Side-chain substitutions in a minibinder against a Brevibacillus DUF3862 domain-containing protein

The target, a DUF3862 domain-containing protein from Brevibacillus, was represented by this sequence: MCFKSCHLRREKRAASTESANSDKAKITKAAFDQIENGMTYDEVKNIIGGEGELLSEAGNKGEQFHAVVYMYEGEAAGSNASFTFLDGKLQVKGQYGLK

The starting design was a 94-residue helical minibinder: GPDDFSFEDVVRKMEELFEEKKREVREDPENAFEILKKFLRELNDIFIDGIEKLYKNAGKYSPEEVERYDRDLKQYLKDFIEDQVEHVKEVLSQ

Co-folded model of the target and the binder:
Amino acid sequence: MCFKSCHLRREKRAASTESANSDKAKITKAAFDQIENGMTYDEVKNIIGGEGELLSEAGNKGEQFHAVVYMYEGEAAGSNASFTFLDGKLQVKGQYGLK
Amino acid sequence: GPDDFSFEDVVRKMEELFEEKKREVREDPENAFEILKKFLRELNDIFIDGIEKLYKNAGKYSPEEVERYDRDLKQYLKDFIEDQVEHVKEVLSQ
């Protein structure tokens, strides 16, 4: 699968999917700082106070190499956080602009 | 300057990382989990740096352009993760 041609093909595919849930929780910097690698999504969700937007899910839950990305918006325009889980455990977190 | 936003530069960095880790998995399948973990970490660093530059430079673009760049970067992040996981599973199925 060539990435240059796959980009064009994937853009077409992505345009047909579900809309984001408007009730997604907003994350604060304080909540982001409480979240640690090794946590499950349920633990992260409980700290933030609600569901994130599922950006990506690769592989199958319960199998090795299951990768899941959740995104949260913060209060400020463009502020956000991302959380990447591998095999059910948080491995990567990042944020921009949270307060 | 060094803080300018370039969508193409972000994607190029993601592609280069993807190809490098794809080769590493093929050459060292016994360490596929650790290689995938490094891939995810480094890919996220590129993504966050790109998002930071986009929003620091948002005044150079219309709101609609900023939203499109944000969406497109998220789509690339998703696609590279899915493709790398697929590659890992393919290598290990041999």

The binder's second and third helices lay across the target's strands, covering a surface that ran from target Phe65 and Leu86 at one end to target Tyr96 at the other. All structures and binding effects described here were computed, not measured. Each mutant was made from and compared with the working design, meaning the best binder up to that point.

The first mutant was L40W/V88I. Binder Leu40, in helix 2, had rested on target Thr84 and Leu86, and Val88, in helix 3, on target Phe65. The result was a large predicted loss of binding. No reliable complex emerged, so crowding by the bulky tryptophan was only a possible explanation.

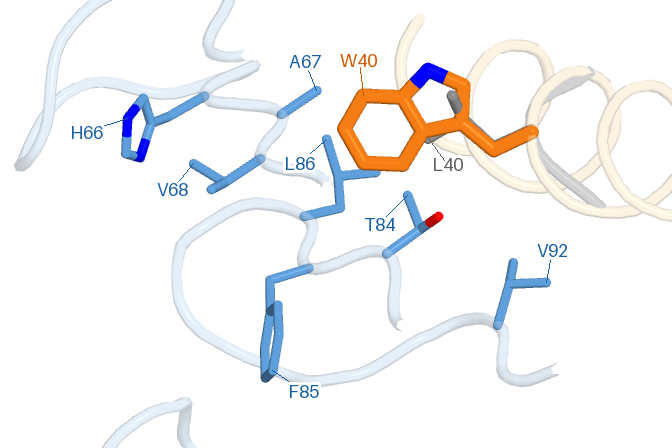
L40W laid onto the earlier pose near target Thr84 and Leu86, with the old side chain gray, the new one orange and target residues blue. Each close-up shows one of several predicted models, with close polar atoms joined by dashes; the discussion ignores those that don't recur across predictions.

In K56M/K78Y, binder Lys56 had grazed target Tyr96, while Lys78 had lain against target Leu55 and Ser56. The pair was predicted to diminish binding greatly. The tyrosine kept both contacts and added target Val69, but the binder shifted, losing contacts with target Met71 and Gly78 and the hydrogen bond from its Asn44 to target Ser82. Accommodating the ring may have displaced helix 2.

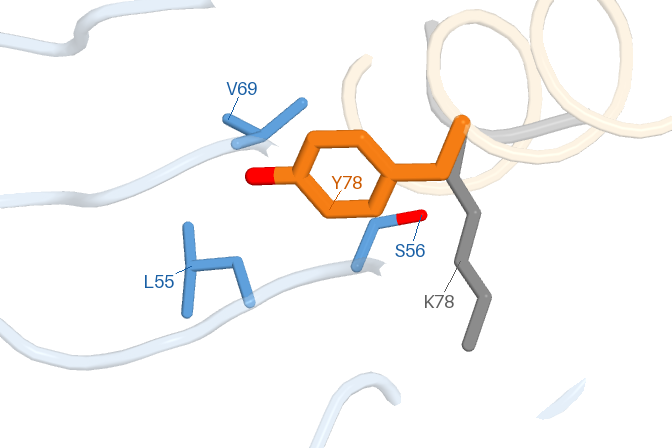
K78Y beside target Leu55, Ser56 and Val69.

F18Y/K89L replaced binder Phe18, which met target Phe3 from helix 1, and Lys89, which skimmed the target loop around Gly59. A predicted loss followed. The leucine reached target Phe65, whereas the tyrosine had no stable partner, so the lost aromatic contact may have outweighed the new hydrophobic one.

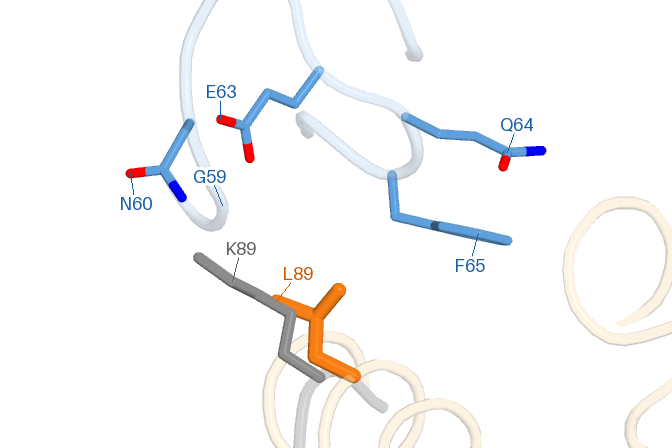
K89L near target Gly59, Glu63 and Phe65.

L40V/K56L altered binder Leu40, over target Thr84 and Leu86, and Lys56, at the fringe of target Tyr96. Predicted binding fell steeply, and the binder could not be placed with confidence. Valine is shorter than leucine and less suited to a helix, either of which might have contributed.

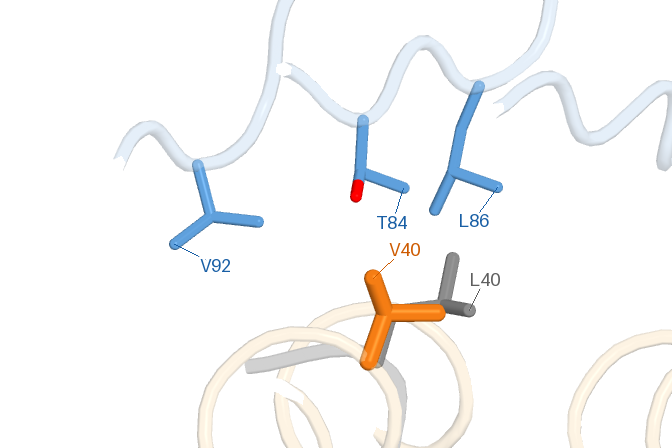
L40V with target Thr84, Leu86 and Val92.

In L40M/K78W, methionine replaced that same leucine, and tryptophan replaced the binder lysine next to target Leu55 and Ser56. This too brought a large predicted loss. Without a dependable pose, contacts could not explain it, although both mutants with a ring at position 78 had now fared badly.

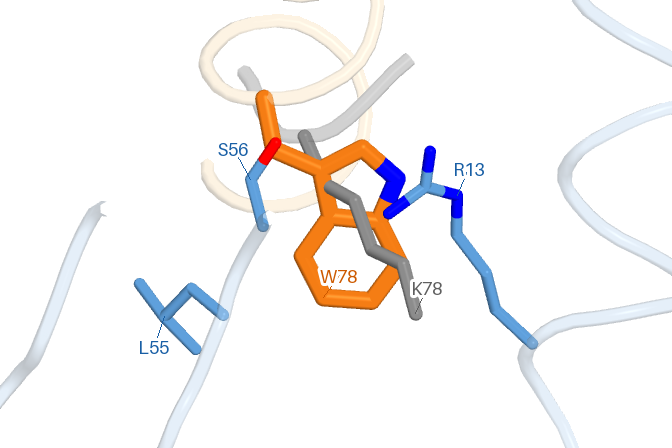
K78W with target Arg13, Leu55 and Ser56.

I81V/V88I changed two residues of helix 3: Ile81, which lightly touched target Ser56, Ala58, Ala67 and Val69, and Val88, which sat on target Phe65. It was predicted to boost binding greatly and became the working design. Both positions kept their partners, while binder Glu82 gained a hydrogen bond to target Ser56 and binder Ile48 reached target Gln95. Removing a carbon at one position and adding one at the other may have seated the helix better, though neither substitution could be credited alone.

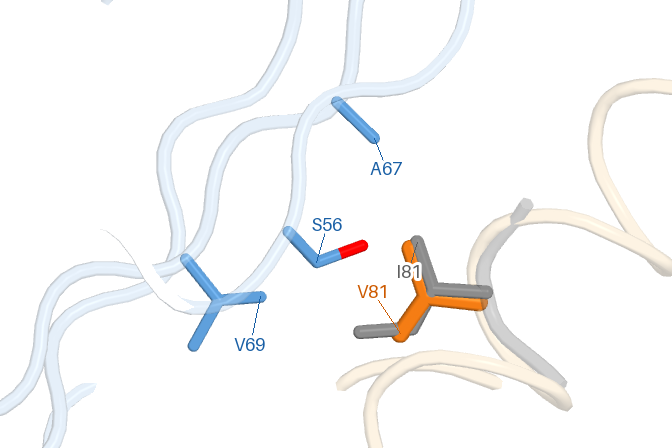
I81V facing target Ser56, Ala67 and Val69.

F7L/K89P involved binder Phe7, which had no persistent target contact, and Lys89, which brushed target Gly59 and Asn60. The predicted loss was large. Neither new residue engaged the target. Proline lacks the backbone hydrogen needed for helical bonding and probably disturbed helix 3.

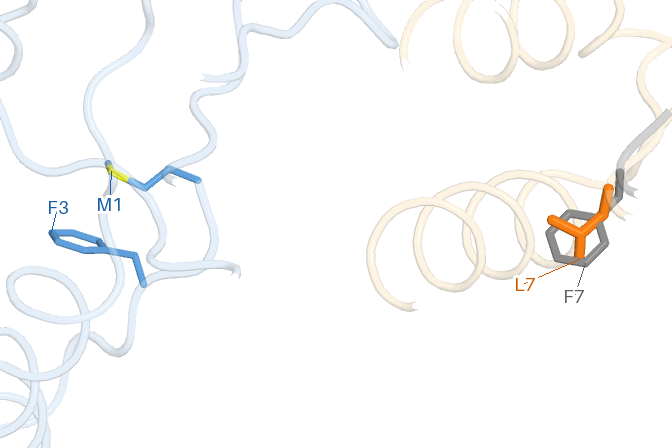
F7L near target Met1 and Phe3.

Before the substitutions F33W/K74V, binder Phe33 had leaned on target Phe65 and Leu86, and Lys74 on target Leu55. Binding was predicted to diminish sharply. No trustworthy pose was available to show whether the larger ring or the branched valine was responsible.

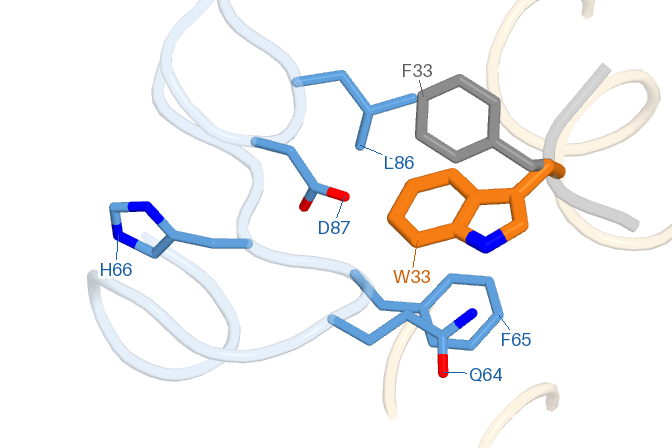
F33W among target Gln64, Phe65, Leu86 and Asp87.

L36I/V81I changed binder Leu36, a neighbor of target Leu86, and restored isoleucine where Val81 loosely faced target Ala67 and Val69. A large predicted loss resulted. Binder Ile36 touched target Phe65 as well as Leu86, but the hydrogen bond from binder Glu82 to target Ser56 disappeared. That bond had arrived with Val81, suggesting that the smaller residue helped helix 3 settle.

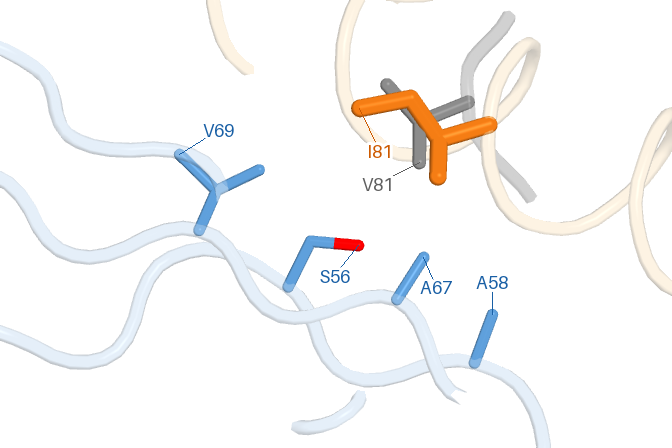
V81I opposite target Ser56, Ala58, Ala67 and Val69.

In Y55Q/K89E, binder Tyr55 had covered target Gly78 and Tyr96, and Lys89 had just reached target Gly59 and Asn60. The mutant suffered a heavy predicted loss. Glutamine kept the tyrosine's partners, but binder Ile48 and Ile51 lost their hold on target residues 94 to 96. A new salt bridge from binder Lys74 to target Glu53 apparently could not offset this loosening.

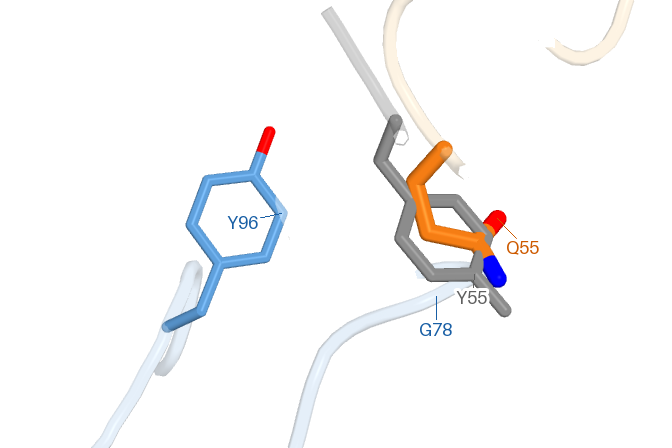
Y55Q beside target Gly78 and Tyr96.

I48L/K74E replaced binder Ile48, on target Gly94 and Gln95, and Lys74, on target Leu55. It was predicted to diminish binding. Those contacts survived, but the glutamate lay close to target Glu53. Repulsion between the two acids may explain why other contacts lapsed, including the hydrogen bond to target Ser56.

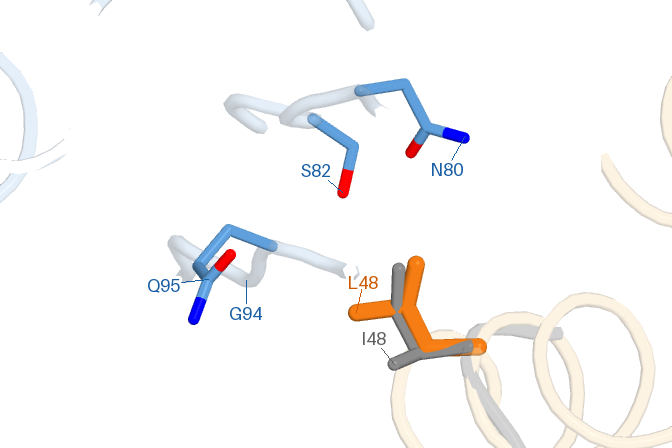
I48L near target Ser82, Gly94 and Gln95.

L40R/E82M exchanged binder Leu40, on target Thr84 and Leu86, and Glu82, which bonded to target Ser56 and touched Ala58. The predicted loss was severe, leaving no well-defined complex. Burying a charge beside target Leu86 would plausibly be costly. Every replacement of Leu40 had accompanied a large predicted loss, though always with a second substitution.

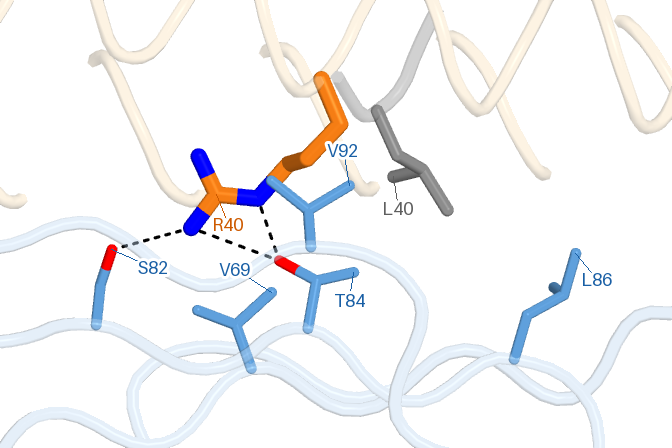
L40R with target Thr84, Leu86 and Val92.

For L36V/I51Y, the original contacts were binder Leu36 with target Leu86 and binder Ile51 with target Tyr96. Predicted binding dropped far below that of the working design. The valine added target Phe65, and the tyrosine lay on target Met71 and Asn80 instead of Tyr96. Binder Tyr55 also left that ring, and helix 3 lost contacts with target Leu55 and Ser56, so the new packing seemed a poor trade.

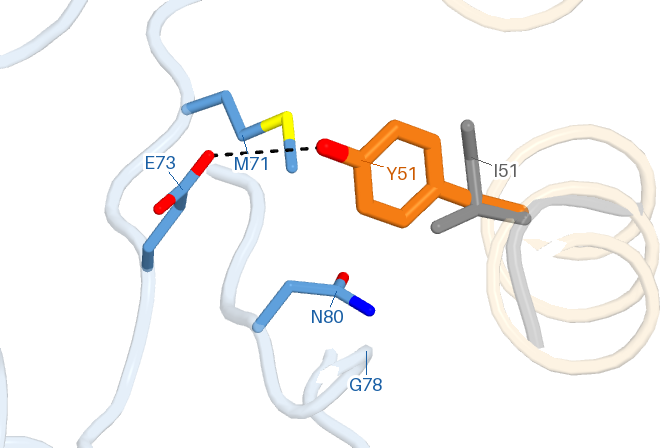
I51Y near target Met71 and Asn80, with the old binder laid onto the new pose.

I48W/K89L replaced binder Ile48, over target Gly94 and Gln95, and Lys89, at the edge of target Gly59 and Asn60. A large predicted gain made this the working design. The tryptophan spread across target Met71, Asn80, Ala81, Ser82, Gly94, Gln95 and Tyr96 and hydrogen-bonded to Ser82. The leucine met target Phe65, and binder Asn44 gained a bond to the backbone of target Lys93. Target Gly94, having no side chain, probably left room for the broad ring. K89L had earlier accompanied a predicted loss, which pointed toward the tryptophan without isolating it.

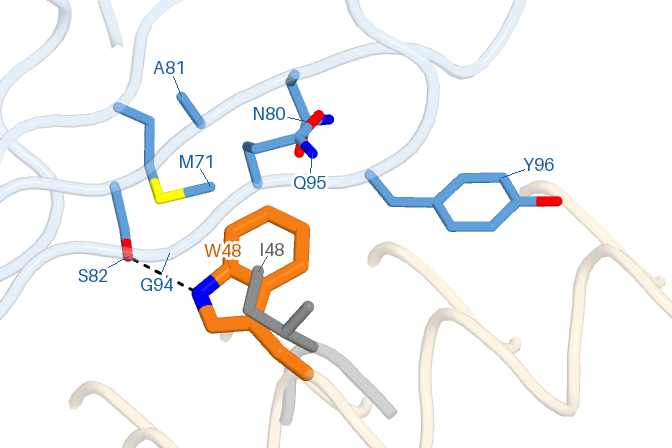
I48W over target Met71, Asn80, Ser82, Gly94 and Tyr96.

E8S/F18Y altered helix 1, where Glu8 now touched target Phe3 and Phe18 touched target His7. Predicted binding was essentially unchanged, and the mutant was not retained. Both contacts vanished, implying that they mattered little in this design.

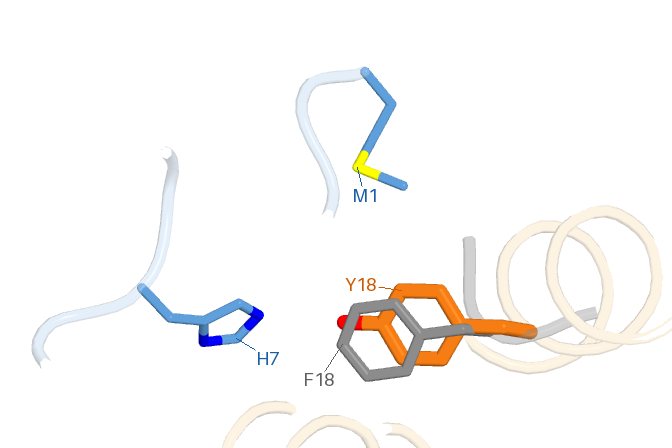
F18Y near target Met1 and His7.

D79S/E82A removed two binder acids: Asp79, which grazed target His7, Leu8 and Arg10, and Glu82, which bonded to target Ser56 and the Glu57 backbone. There was no clear predicted gain or loss, so the working design stood. The serine made no lasting contact and the alanine only faint ones. The glutamate's hydrogen bonds thus appeared dispensable here, and earlier may have been a sign of good seating more than its cause.

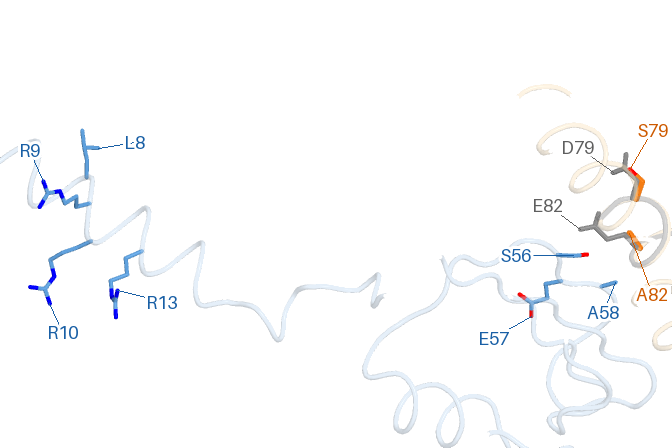
E82A and D79S with target Arg10, Ser56, Glu57 and Ala58.

In W48N/D83R, binder Trp48 had spanned the patch around target Gly94, and Asp83 had touched target His7. The substitutions were predicted to diminish binding greatly. Asparagine scarcely reached the patch, arginine found no regular partner, and the binder moved, losing its bond to the target Lys93 backbone. Removal of the broad ring was the likelier cause.

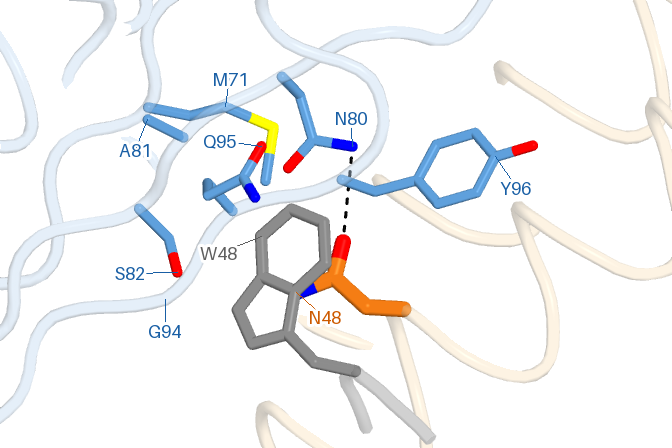
W48N facing target Asn80, Ser82, Gly94 and Tyr96.

S6D/F33D changed binder Ser6, a loop residue with no settled target contact, and Phe33, which nestled among target Gln64, Phe65, Leu86 and Asp87. Predicted binding held about level, and the working design was kept. Of those partners, Asp33 retained only Phe65, but binder Lys37 moved onto target Leu86, perhaps compensating.

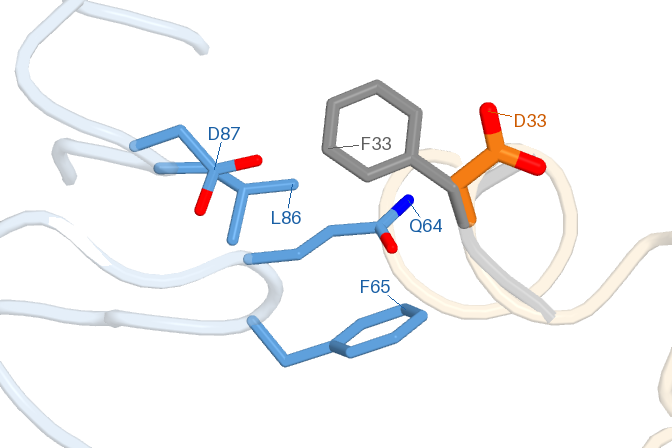
F33D among target Gln64, Phe65, Leu86 and Asp87.

F33Q/Y61F replaced the same phenylalanine together with binder Tyr61, a loop residue without a steady target partner. Again the prediction hardly moved, and neither substitution was adopted. The glutamine stayed on target Phe65 and hydrogen-bonded to target Gln64 and Asp87, while binder Lys37 again covered target Leu86. Polar contacts could apparently stand in for the ring.

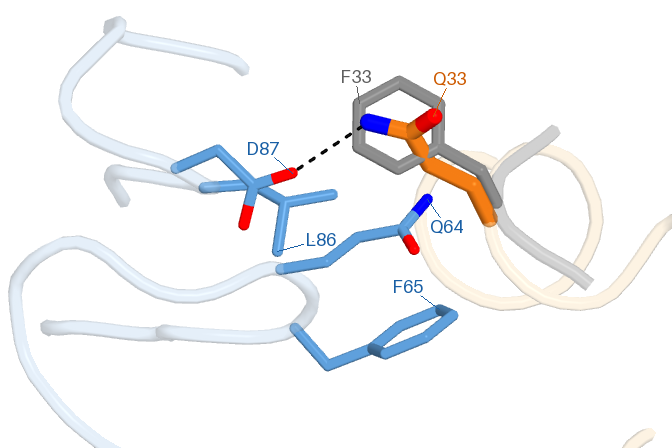
F33Q beside target Gln64, Phe65, Leu86 and Asp87.

The best design overall carried I48W/I81V/V88I/K89L, with a confidently modelled interface and a large predicted gain over the start. Its sequence was: GPDDFSFEDVVRKMEELFEEKKREVREDPENAFEILKKFLRELNDIFWDGIEKLYKNAGKYSPEEVERYDRDLKQYLKDFVEDQVEHILEVLSQ

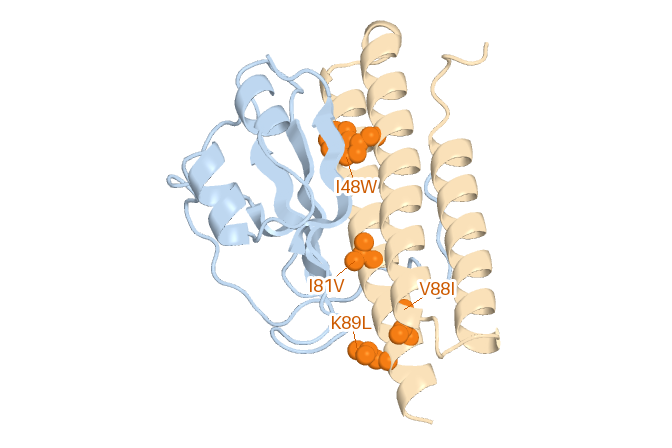
The final complex, with the target pale blue, the binder pale orange and side chains that differ from the start as orange spheres.

Taken together, the predictions favored a largely hydrophobic binder face sized closely to the target's strands. On helix 2 this meant tryptophan at 48 over target Gly94, leucines at 36 and 40 against target Leu86, Asn44 bonding to target Ser82 and Lys93, and Ile51 and Tyr55 against target Tyr96. On helix 3 it meant lysine at 78 along target Leu55 and Ser56, a small valine at 81, and aliphatic Ile88 and Leu89 around target Phe65. Because substitutions came in pairs, these individual preferences remained inferences.

Once that face was in place, binder positions 8, 18, 33, 79 and 82 tolerated the smaller or more polar residues tried. The predictions disfavored mutants that replaced Leu36, Leu40 or Tyr55, shrank Trp48, put rings at 51 or 78, set an acid at 74 beside target Glu53, or introduced proline into helix 3.